An arginine on one strand of the target lies beside an exposed methionine and proline, placing a positive charge at the edge of a nonpolar surface. The target is a DUF1922 domain-containing protein from Candidatus Bathyarchaeota, and the binder is an antibody Fv.

Target sequence: MYLVARCPSCGRLMMANTANKTRACPHCAHRAELVGLRVLGRAKTIQEAVALIQSLKEQQGDAEWEPRFKKFKA

Starting design: VH: EVQLVESGGGLVQPGKSLKLSCEASGFKVRSEALHWVRQAPGRGLESVAYIDLDKNIIKYADAVKGRFTVSRDNAKNLLFLQMNILKSEDTAMYYCARADLEEDYWGQGTMVTVSS VL: DIQMTQSPSSLPASLGDRVTINCQASQDIDFYLNWYQQKPGKAPKLLIYYAMILKDGVPSRFSGSGSGRDSSFTISSLESEDIGSYYCQQFDDGMLTFGPGTKLEIK

The two are predicted to dock like this:
Amino acid sequence: MYLVARCPSCGRLMMANTANKTRACPHCAHRAELVGLRVLGRAKTIQEAVALIQSLKEQQGDAEWEPRFKKFKA
Amino acid sequence: EVQLVESGGGLVQPGKSLKLSCEASGFKVRSEALHWVRQAPGRGLESVAYIDLDKNIIKYADAVKGRFTVSRDNAKNLLFLQMNILKSEDTAMYYCARADLEEDYWGQGTMVTVSS
Amino acid sequence: DIQMTQSPSSLPASLGDRVTINCQASQDIDFYLNWYQQKPGKAPKLLIYYAMILKDGVPSRFSGSGSGRDSSFTISSLESEDIGSYYCQQFDDGMLTFGPGTKLEIK
Repeated sequence: MYLVARCPSCGRLMMANTANKTRACPHCAHRAELVGLRVLGRAKTIQEAVALIQSLKEQQGDAEWEPRFKKFKA
Repeated sequence: EVQLVESGGGLVQPGKSLKLSCEASGFKVRSEALHWVRQAPGRGLESVAYIDLDKNIIKYADAVKGRFTVSRDNAKNLLFLQMNILKSEDTAMYYCARADLEEDYWGQGTMVTVSS
Repeated sequence: DIQMTQSPSSLPASLGDRVTINCQASQDIDFYLNWYQQKPGKAPKLLIYYAMILKDGVPSRFSGSGSGRDSSFTISSLESEDIGSYYCQQFDDGMLTFGPGTKLEIK
């Protein structure tokens, strides 16, 4: 079983195997505990989890009309 | 179309400095994680730096920490690698890359030769 | 830091052969492993990501399997265009850490 979530540190999409208690973000290496992640979806296989990530990235691209910089304004 | 083009390589003496550029097209340098990767002649690929500028995350390989610095020019969509105190073991082809999941964009590389 | 090894370092093979390249990580990296092909004088190209998923446009003769510390890459029937170097690469920690490479040559 795999979780798809955003990294709590960098906000990029990551996948985690539920057999483990933690997962390092493949983008920034921040190690997150799975219980604290905001889960965006679950999948039985890696292929399904990747498809979900690709779908979420496409939704983000479709919603790119709004400026991305809102989440990083000081 | 996504493209990456490295420049600024050349022949330099040990202890000197060199600044490499990576010009990005088809995406914003600010928006994506990028990599500097090098390959010494006849050798394998070696990560130099990981850069996620929107998140202020920059990581360096141990071999280059304290000597190499990444910077950017968002207006010109450029990523830079400032290489100080160059050593002969820094001799390599330097690539700028964007890689995330199925993404795989690499430049053609720029050659840096450190020799007396 | 995560260290990667590959075997063999050099692999002479005949056209049509089944070719297998092995990769081992110093720690469990789950499925966070890619396979790259590099032709002489060219930048690397991604063939397989997440240990087993073929990138679009990659021929079906290429495959990957394994997870954790041990992964393998297979060419089911070697073609002349497959000459080059092959690298496994982990991304479990954000850095693109590559194996030492396997030079595939057609005899």

Every structure and every verdict on binding here comes from computation, not measurement. Numbering runs sequentially along each chain rather than following an antibody scheme. Binder residues carry VH or VL, and the rest belong to the target. Each mutant is made from, and compared with, the best design so far.

Q: VL Tyr32 hydrogen-bonds to Arg23 and the Met15 backbone and rests against Pro26, while VL Asp92 forms a salt bridge with Arg23. What does VL Y32G + D92E do to binding?

A: It weakens predicted binding, and no reliable pose emerges. Glycine probably leaves Arg23 short of a partner, but the two substitutions cannot be judged separately.

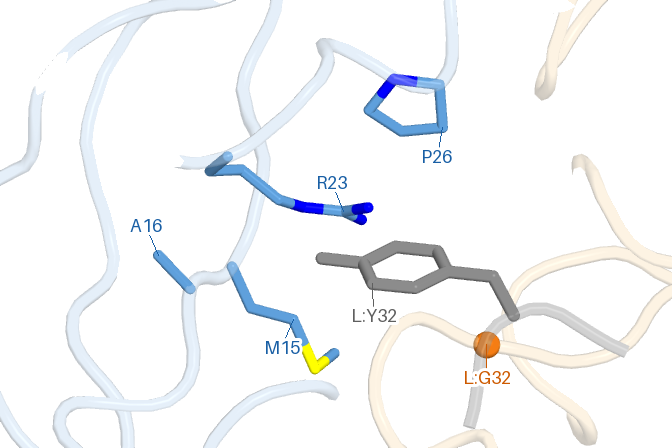
VL Y32G, with the old side chain gray, the new residue orange, and target Met15, Arg23 and Pro26 blue. Only one of the repeated predictions is pictured each time, with dashes for its possible hydrogen bonds; some don't hold up in repeat predictions, and the text doesn't count them.

Q: VH Ser31 has no stable contact, whereas VL Tyr32 meets Met15, Arg23 and Pro26. Is binding worse or better with VH S31R + VL Y32D?

A: Better, by prediction, and both substitutions are carried forward. VH Arg31 hydrogen-bonds to the Glu64 backbone and lies along Glu64, Trp65 and Glu66. VL Asp32 takes over the Arg23 salt bridge from VL Asp92, and VL Asp93 reaches Ala29. Each new charge complements its surroundings, so either could be responsible.

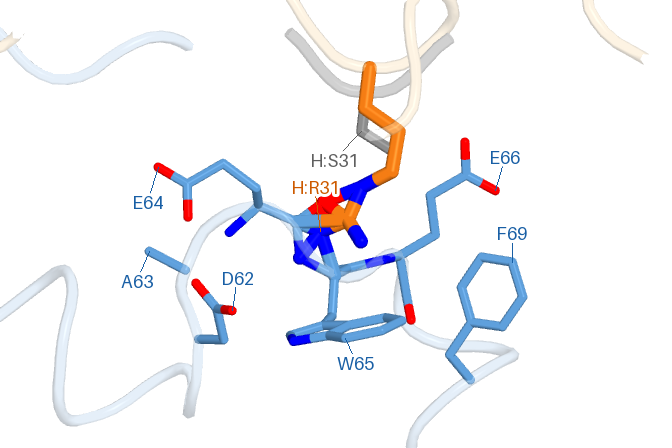
VH S31R with target Glu64, Trp65 and Glu66.

Q: VL Tyr50 covers Met15, Ile46 and Val50, and VL Ile53 sits against Ile46, Gln47 and Val50. How does VL Y50G + I53V affect affinity?

A: Predicted affinity falls sharply, and the pose becomes uncertain. Shrinking both side chains likely removes much of the cover over the target's nonpolar helix face.

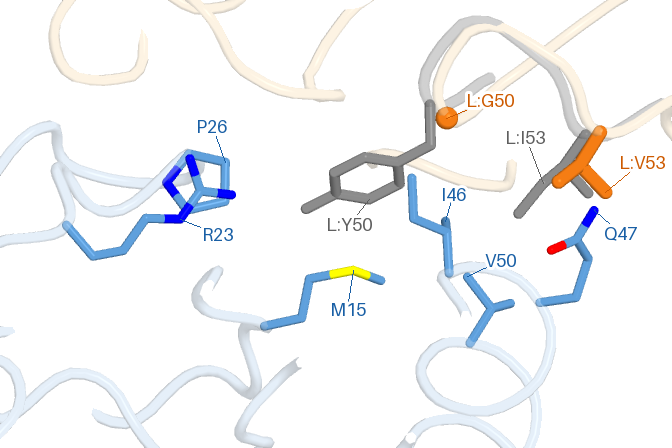
VL Y50G + I53V, overlaid on the earlier pose, with target Met15, Ile46, Gln47 and Val50.

Q: Does VL Y50D, which replaces that same ring over Met15, Ile46 and Val50, leave binding intact?

A: No, it impairs modelled binding. The Fv docks differently, with VL Asp50 salt-bridging Arg23 and touching Pro26. A new ion pair apparently cannot replace the ring's nonpolar packing.

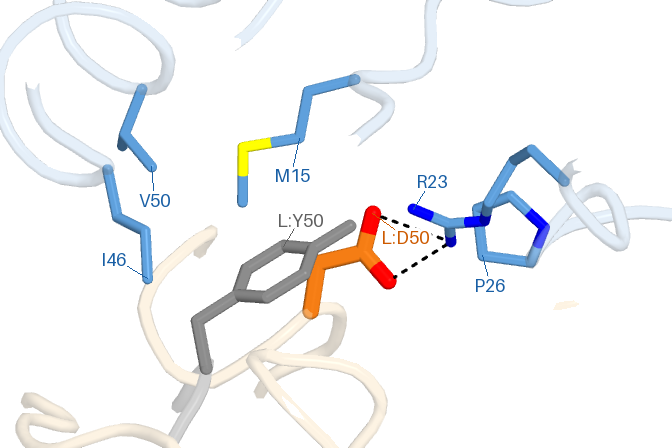
VL Y50D with target Met15, Arg23, Pro26, Ile46 and Val50.

Q: VL Asp30 only grazes Asn17 and Asn20. Does VL D30T compromise binding?

A: Yes, it is predicted to. Threonine grazes the same asparagines, but the pose moves: Lys57 switches from VH Asp100 to VH Glu102, VH Leu101 leaves Ile53, and VL Asp93 leaves Ala29. The aspartate may help position the Fv.

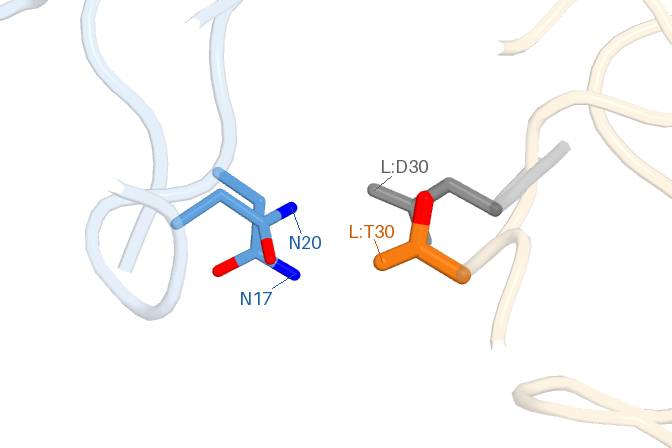
VL D30T with target Asn17 and Asn20.

Q: VH Arg30 forms a salt bridge with Glu66. Would ordering VH R30K give me a better binder?

A: No, a worse one is expected. Lysine keeps the charge but finds no lasting partner. Because the pose also shifts, the lost bridge is not necessarily the cause.

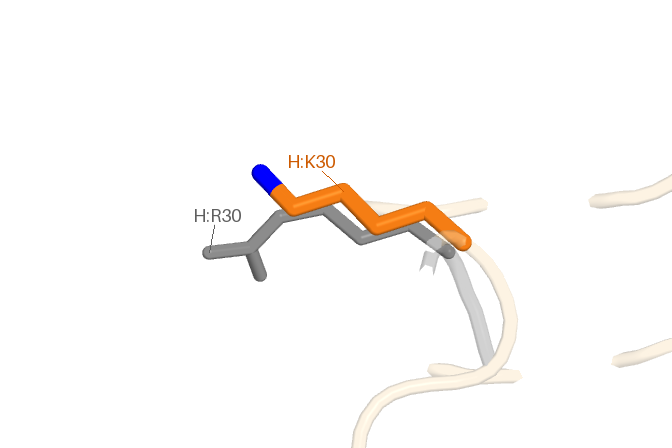
VH R30K, with the old binder overlaid on the new pose and no target residue near enough to draw.

Q: What does VL D30N do to binding, given the aspartate's faint contact with Asn17 and Asn20?

A: It weakens computed binding. Asparagine brushes Asn20 and Arg23, while VH Arg31 loses its Glu64 hydrogen bond and VL Asp93 leaves Ala29. Since the shape hardly changes, the negative charge may matter here.

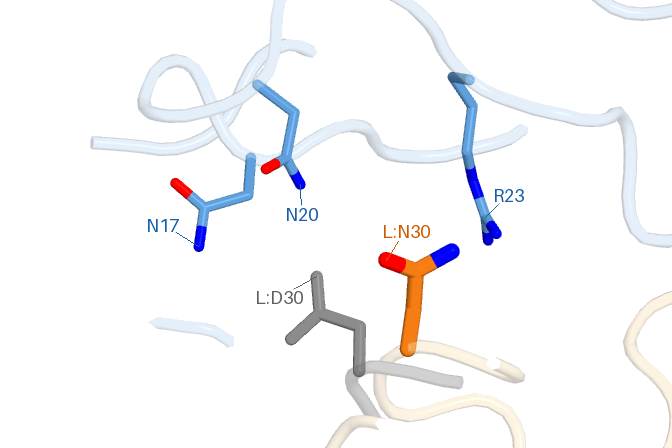
VL D30N with target Asn17, Asn20 and Arg23.

Q: VH Ile57 just reaches Cys28. Is binding worse or better with VH I57L?

A: Neither; the prediction is about the same, and the substitution is not kept. Leucine settles against Cys28 and VH Lys28 meets Trp65, without evident benefit. Either isomer seems adequate.

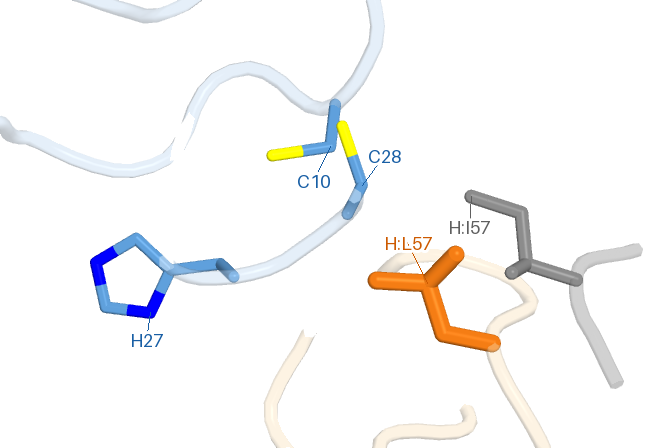
VH I57L with target Cys10, His27 and Cys28.

Q: VH Arg30 pairs with Glu66, and VL Gly94 skims His27. What is the effect of VH R30F + VL G94D on affinity?

A: Modelled affinity drops steeply. Neither new residue holds a contact. The Fv shifts, gaining packing at Pro26, Ala29 and His30 but losing the Glu64 hydrogen bond and the salt bridges to Arg12 and Lys57. Those losses may explain the drop, and either substitution could cause them.

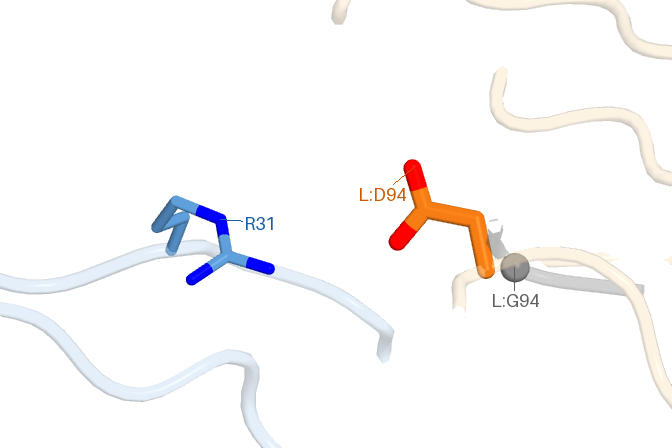
VL G94D near target Arg31, with the old binder overlaid on the new pose.

Q: The framework residue VL Tyr49 leans on Val50. Does VL Y49W leave binding intact?

A: No, predicted binding suffers. Tryptophan still meets Val50, but VH Asp100 parts from Lys57, VH Leu101 from Ile53, and VL Asp93 from Ala29. The larger ring probably nudges the Fv out of position.

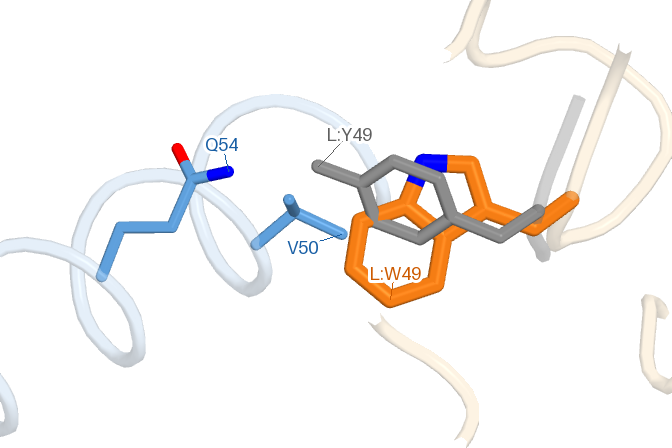
VL Y49W with target Val50 and Gln54.

Q: VL Ile53 spans Ile46, Gln47 and Val50. Does VL I53V alone compromise binding relative to the best design so far?

A: No, it roughly matches it in the prediction, though isoleucine stays. Valine keeps Ile46 and Gln47 but misses Val50. Elsewhere, the Glu64 hydrogen bond goes and VH Lys28 meets Trp65. This tolerance points to VL Y50G as the main problem in the earlier pair.

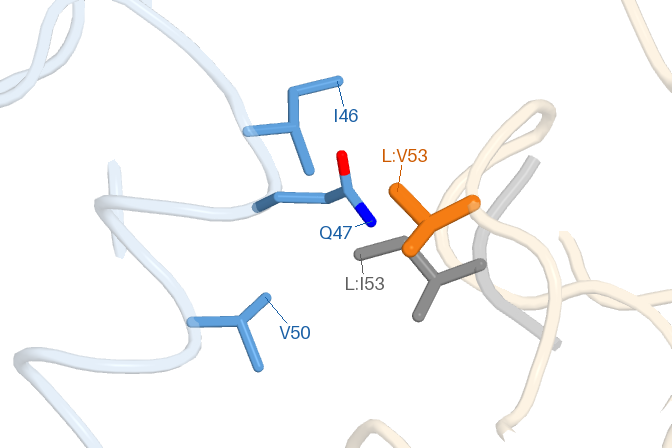
VL I53V with target Ile46, Gln47 and Val50.

Q: VL Phe31 nestles against Tyr2 and Ile46. Would ordering VL F31I give me a better binder?

A: No, it is predicted to be worse. Isoleucine loses Tyr2 and scarcely reaches Ile46, and the Glu64 hydrogen bond and VL Asp93's contact with Ala29 disappear. Bridging these residues seems to take the reach of a ring.

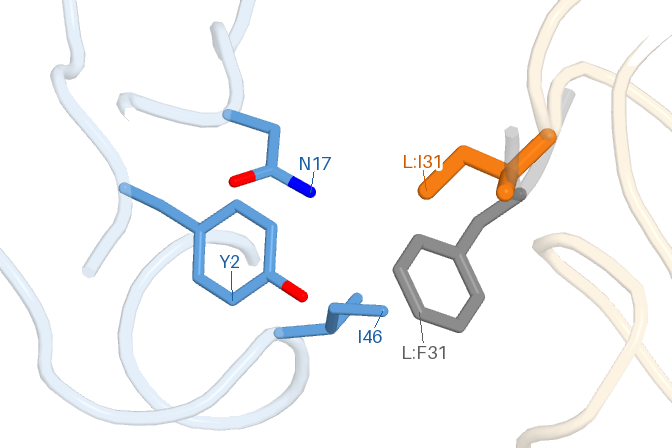
VL F31I with target Tyr2, Asn17 and Ile46.

Q: VH Asp54 has no consistent partner, while VL Ile53 lies on Ile46, Gln47 and Val50. What does VH D54E + VL I53N do to binding?

A: It greatly weakens predicted binding. VH Glu54 remains unengaged, and VL Asn53 retains only Val50. The shifted pose adds contacts at Ser9 and Pro26, but breaks the Arg12 salt bridge and Glu64 hydrogen bond and pulls VL Tyr50 off Ile46. A polar amide likely suits this helix face poorly, though the VH substitution may contribute.

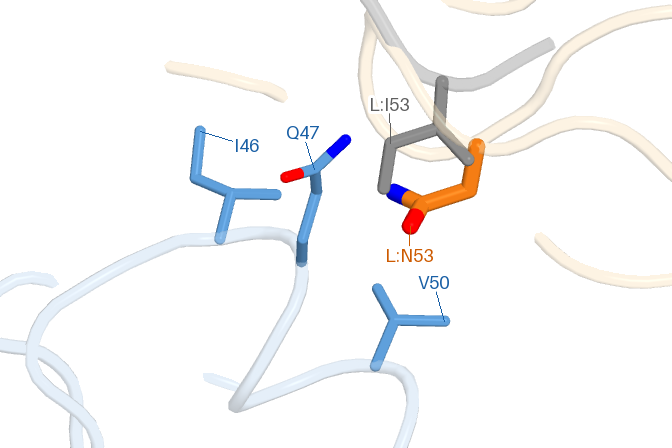
VL I53N with target Ile46, Gln47 and Val50.

Q: Is binding worse or better with VL I53Y, at the same seat on Ile46, Gln47 and Val50?

A: Worse, as modelled. Tyrosine touches only Gln47, and the Glu64 hydrogen bond and VL Asp93's contact with Ala29 vanish. A compact aliphatic side chain appears to fit better here.

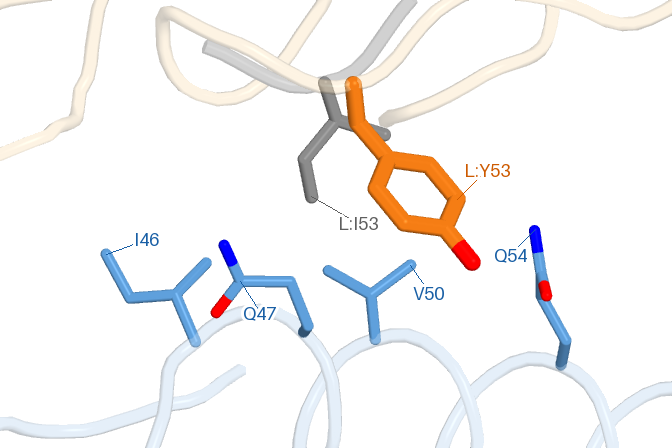
VL I53Y with target Ile46, Gln47, Val50 and Gln54.

Q: How does VH R30H, replacing the arginine paired with Glu66, affect affinity?

A: Predicted affinity increases, making this the best design so far. Histidine has no stable contact, but the Fv resettles. VH Leu101 moves from Ile53 onto Pro26 and His27, VH Glu102 takes Lys57 from VH Asp100, and VH Arg31 loses its Glu64 hydrogen bond. The benefit is probably indirect, arising from the new seating of CDR-H3.

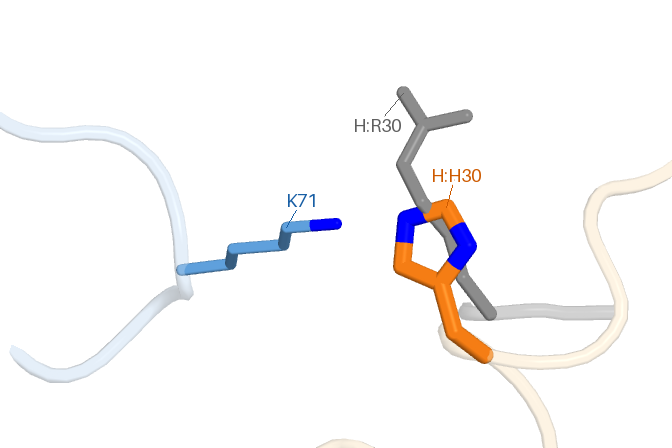
VH R30H near target Lys71, with the old binder overlaid on the new pose.

Q: VL Asp30 now hydrogen-bonds to Asn17 and Asn20. Does VL D30Y leave binding intact?

A: No, it severely impairs computed binding. Tyrosine merely rests on Asn20. As the pose shifts, VH Leu101 loses Pro26 and His27, and VL Phe31 loses Met15. A small carboxylate likely suits these amides much better than a bulky ring.

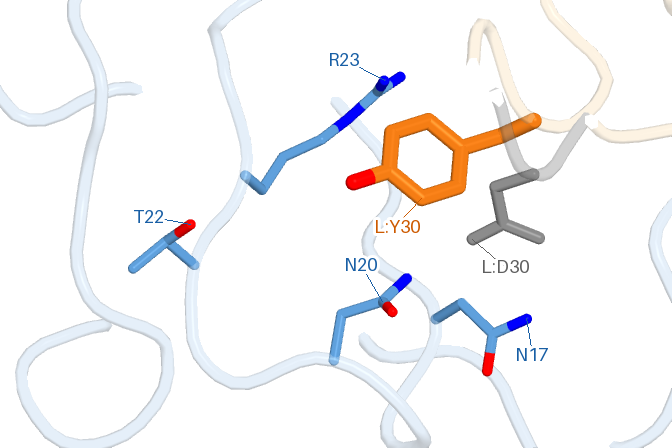
VL D30Y with target Asn17, Asn20, Thr22 and Arg23.

Q: VH Ala33 lightly touches His27. Does VH A33P compromise binding?

A: No, it is a predicted improvement, and it is kept. Proline touches His27 just as lightly, so the contacts do not explain the gain. It might stiffen CDR-H1 in a useful shape.

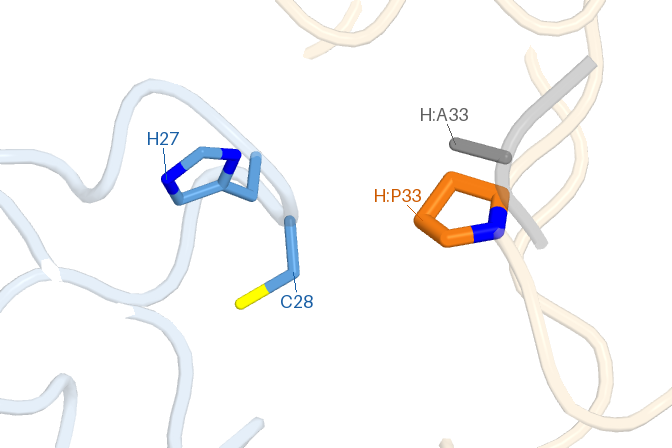
VH A33P with target His27 and Cys28.

Q: VL Phe31 now contacts Tyr2, Met15, Arg23 and Ile46. Would ordering VL F31I in this background give me a better binder?

A: No, a much worse one is expected. Isoleucine keeps only Ile46, the pose moves, and VL Asp30 loses its hydrogen bond to Asn20. The penalty is larger than before, plausibly because the ring now does more.

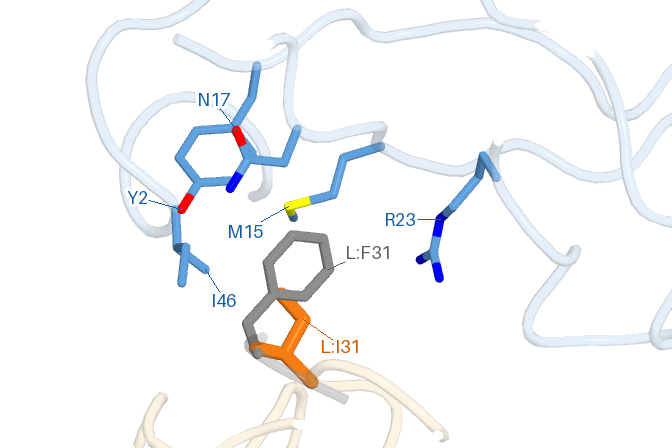
VL F31I with target Tyr2, Met15, Arg23 and Ile46.

The best design overall carries VH R30H + VH S31R + VH A33P + VL Y32D. It is predicted to bind far better than the starting design, and its interface is modelled with confidence.

Final design: VH: EVQLVESGGGLVQPGKSLKLSCEASGFKVHREPLHWVRQAPGRGLESVAYIDLDKNIIKYADAVKGRFTVSRDNAKNLLFLQMNILKSEDTAMYYCARADLEEDYWGQGTMVTVSS VL: DIQMTQSPSSLPASLGDRVTINCQASQDIDFDLNWYQQKPGKAPKLLIYYAMILKDGVPSRFSGSGSGRDSSFTISSLESEDIGSYYCQQFDDGMLTFGPGTKLEIK

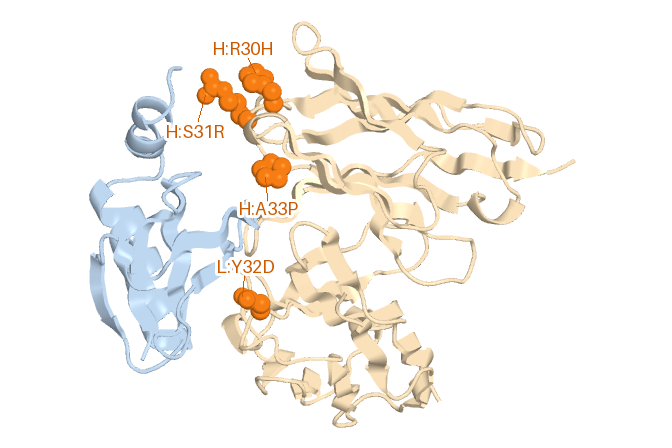
The final complex, with the target pale blue, the binder pale orange, and side chains that differ from the start as orange spheres.

Against this target, the predictions favor nonpolar packing bordered by acidic side chains. The surface formed by Tyr2, Met15, Ile46 and Val50 calls for aromatic rings at VL Phe31 and VL Tyr50, and isoleucine or valine at VL position 53, with VL Met52 alongside. Nearby, VH Leu101 and VL Phe91 cover Pro26, and VH Tyr50 hydrogen-bonds to the Cys28 backbone.

Around that packing, VL Asp32 pairs with Arg23, VH Glu32 and VH Asp100 with Arg12, and VH Glu102 with Lys57, while VL Asp30 hydrogen-bonds to Asn17 and Asn20. VH His30 and VH Pro33 are favored despite little or no direct contact.

The predictions argue against removing the rings at VL positions 31 and 50, replacing VL Asp30, enlarging VL Tyr49, or putting a bulky or, less certainly, a polar residue at VL position 53.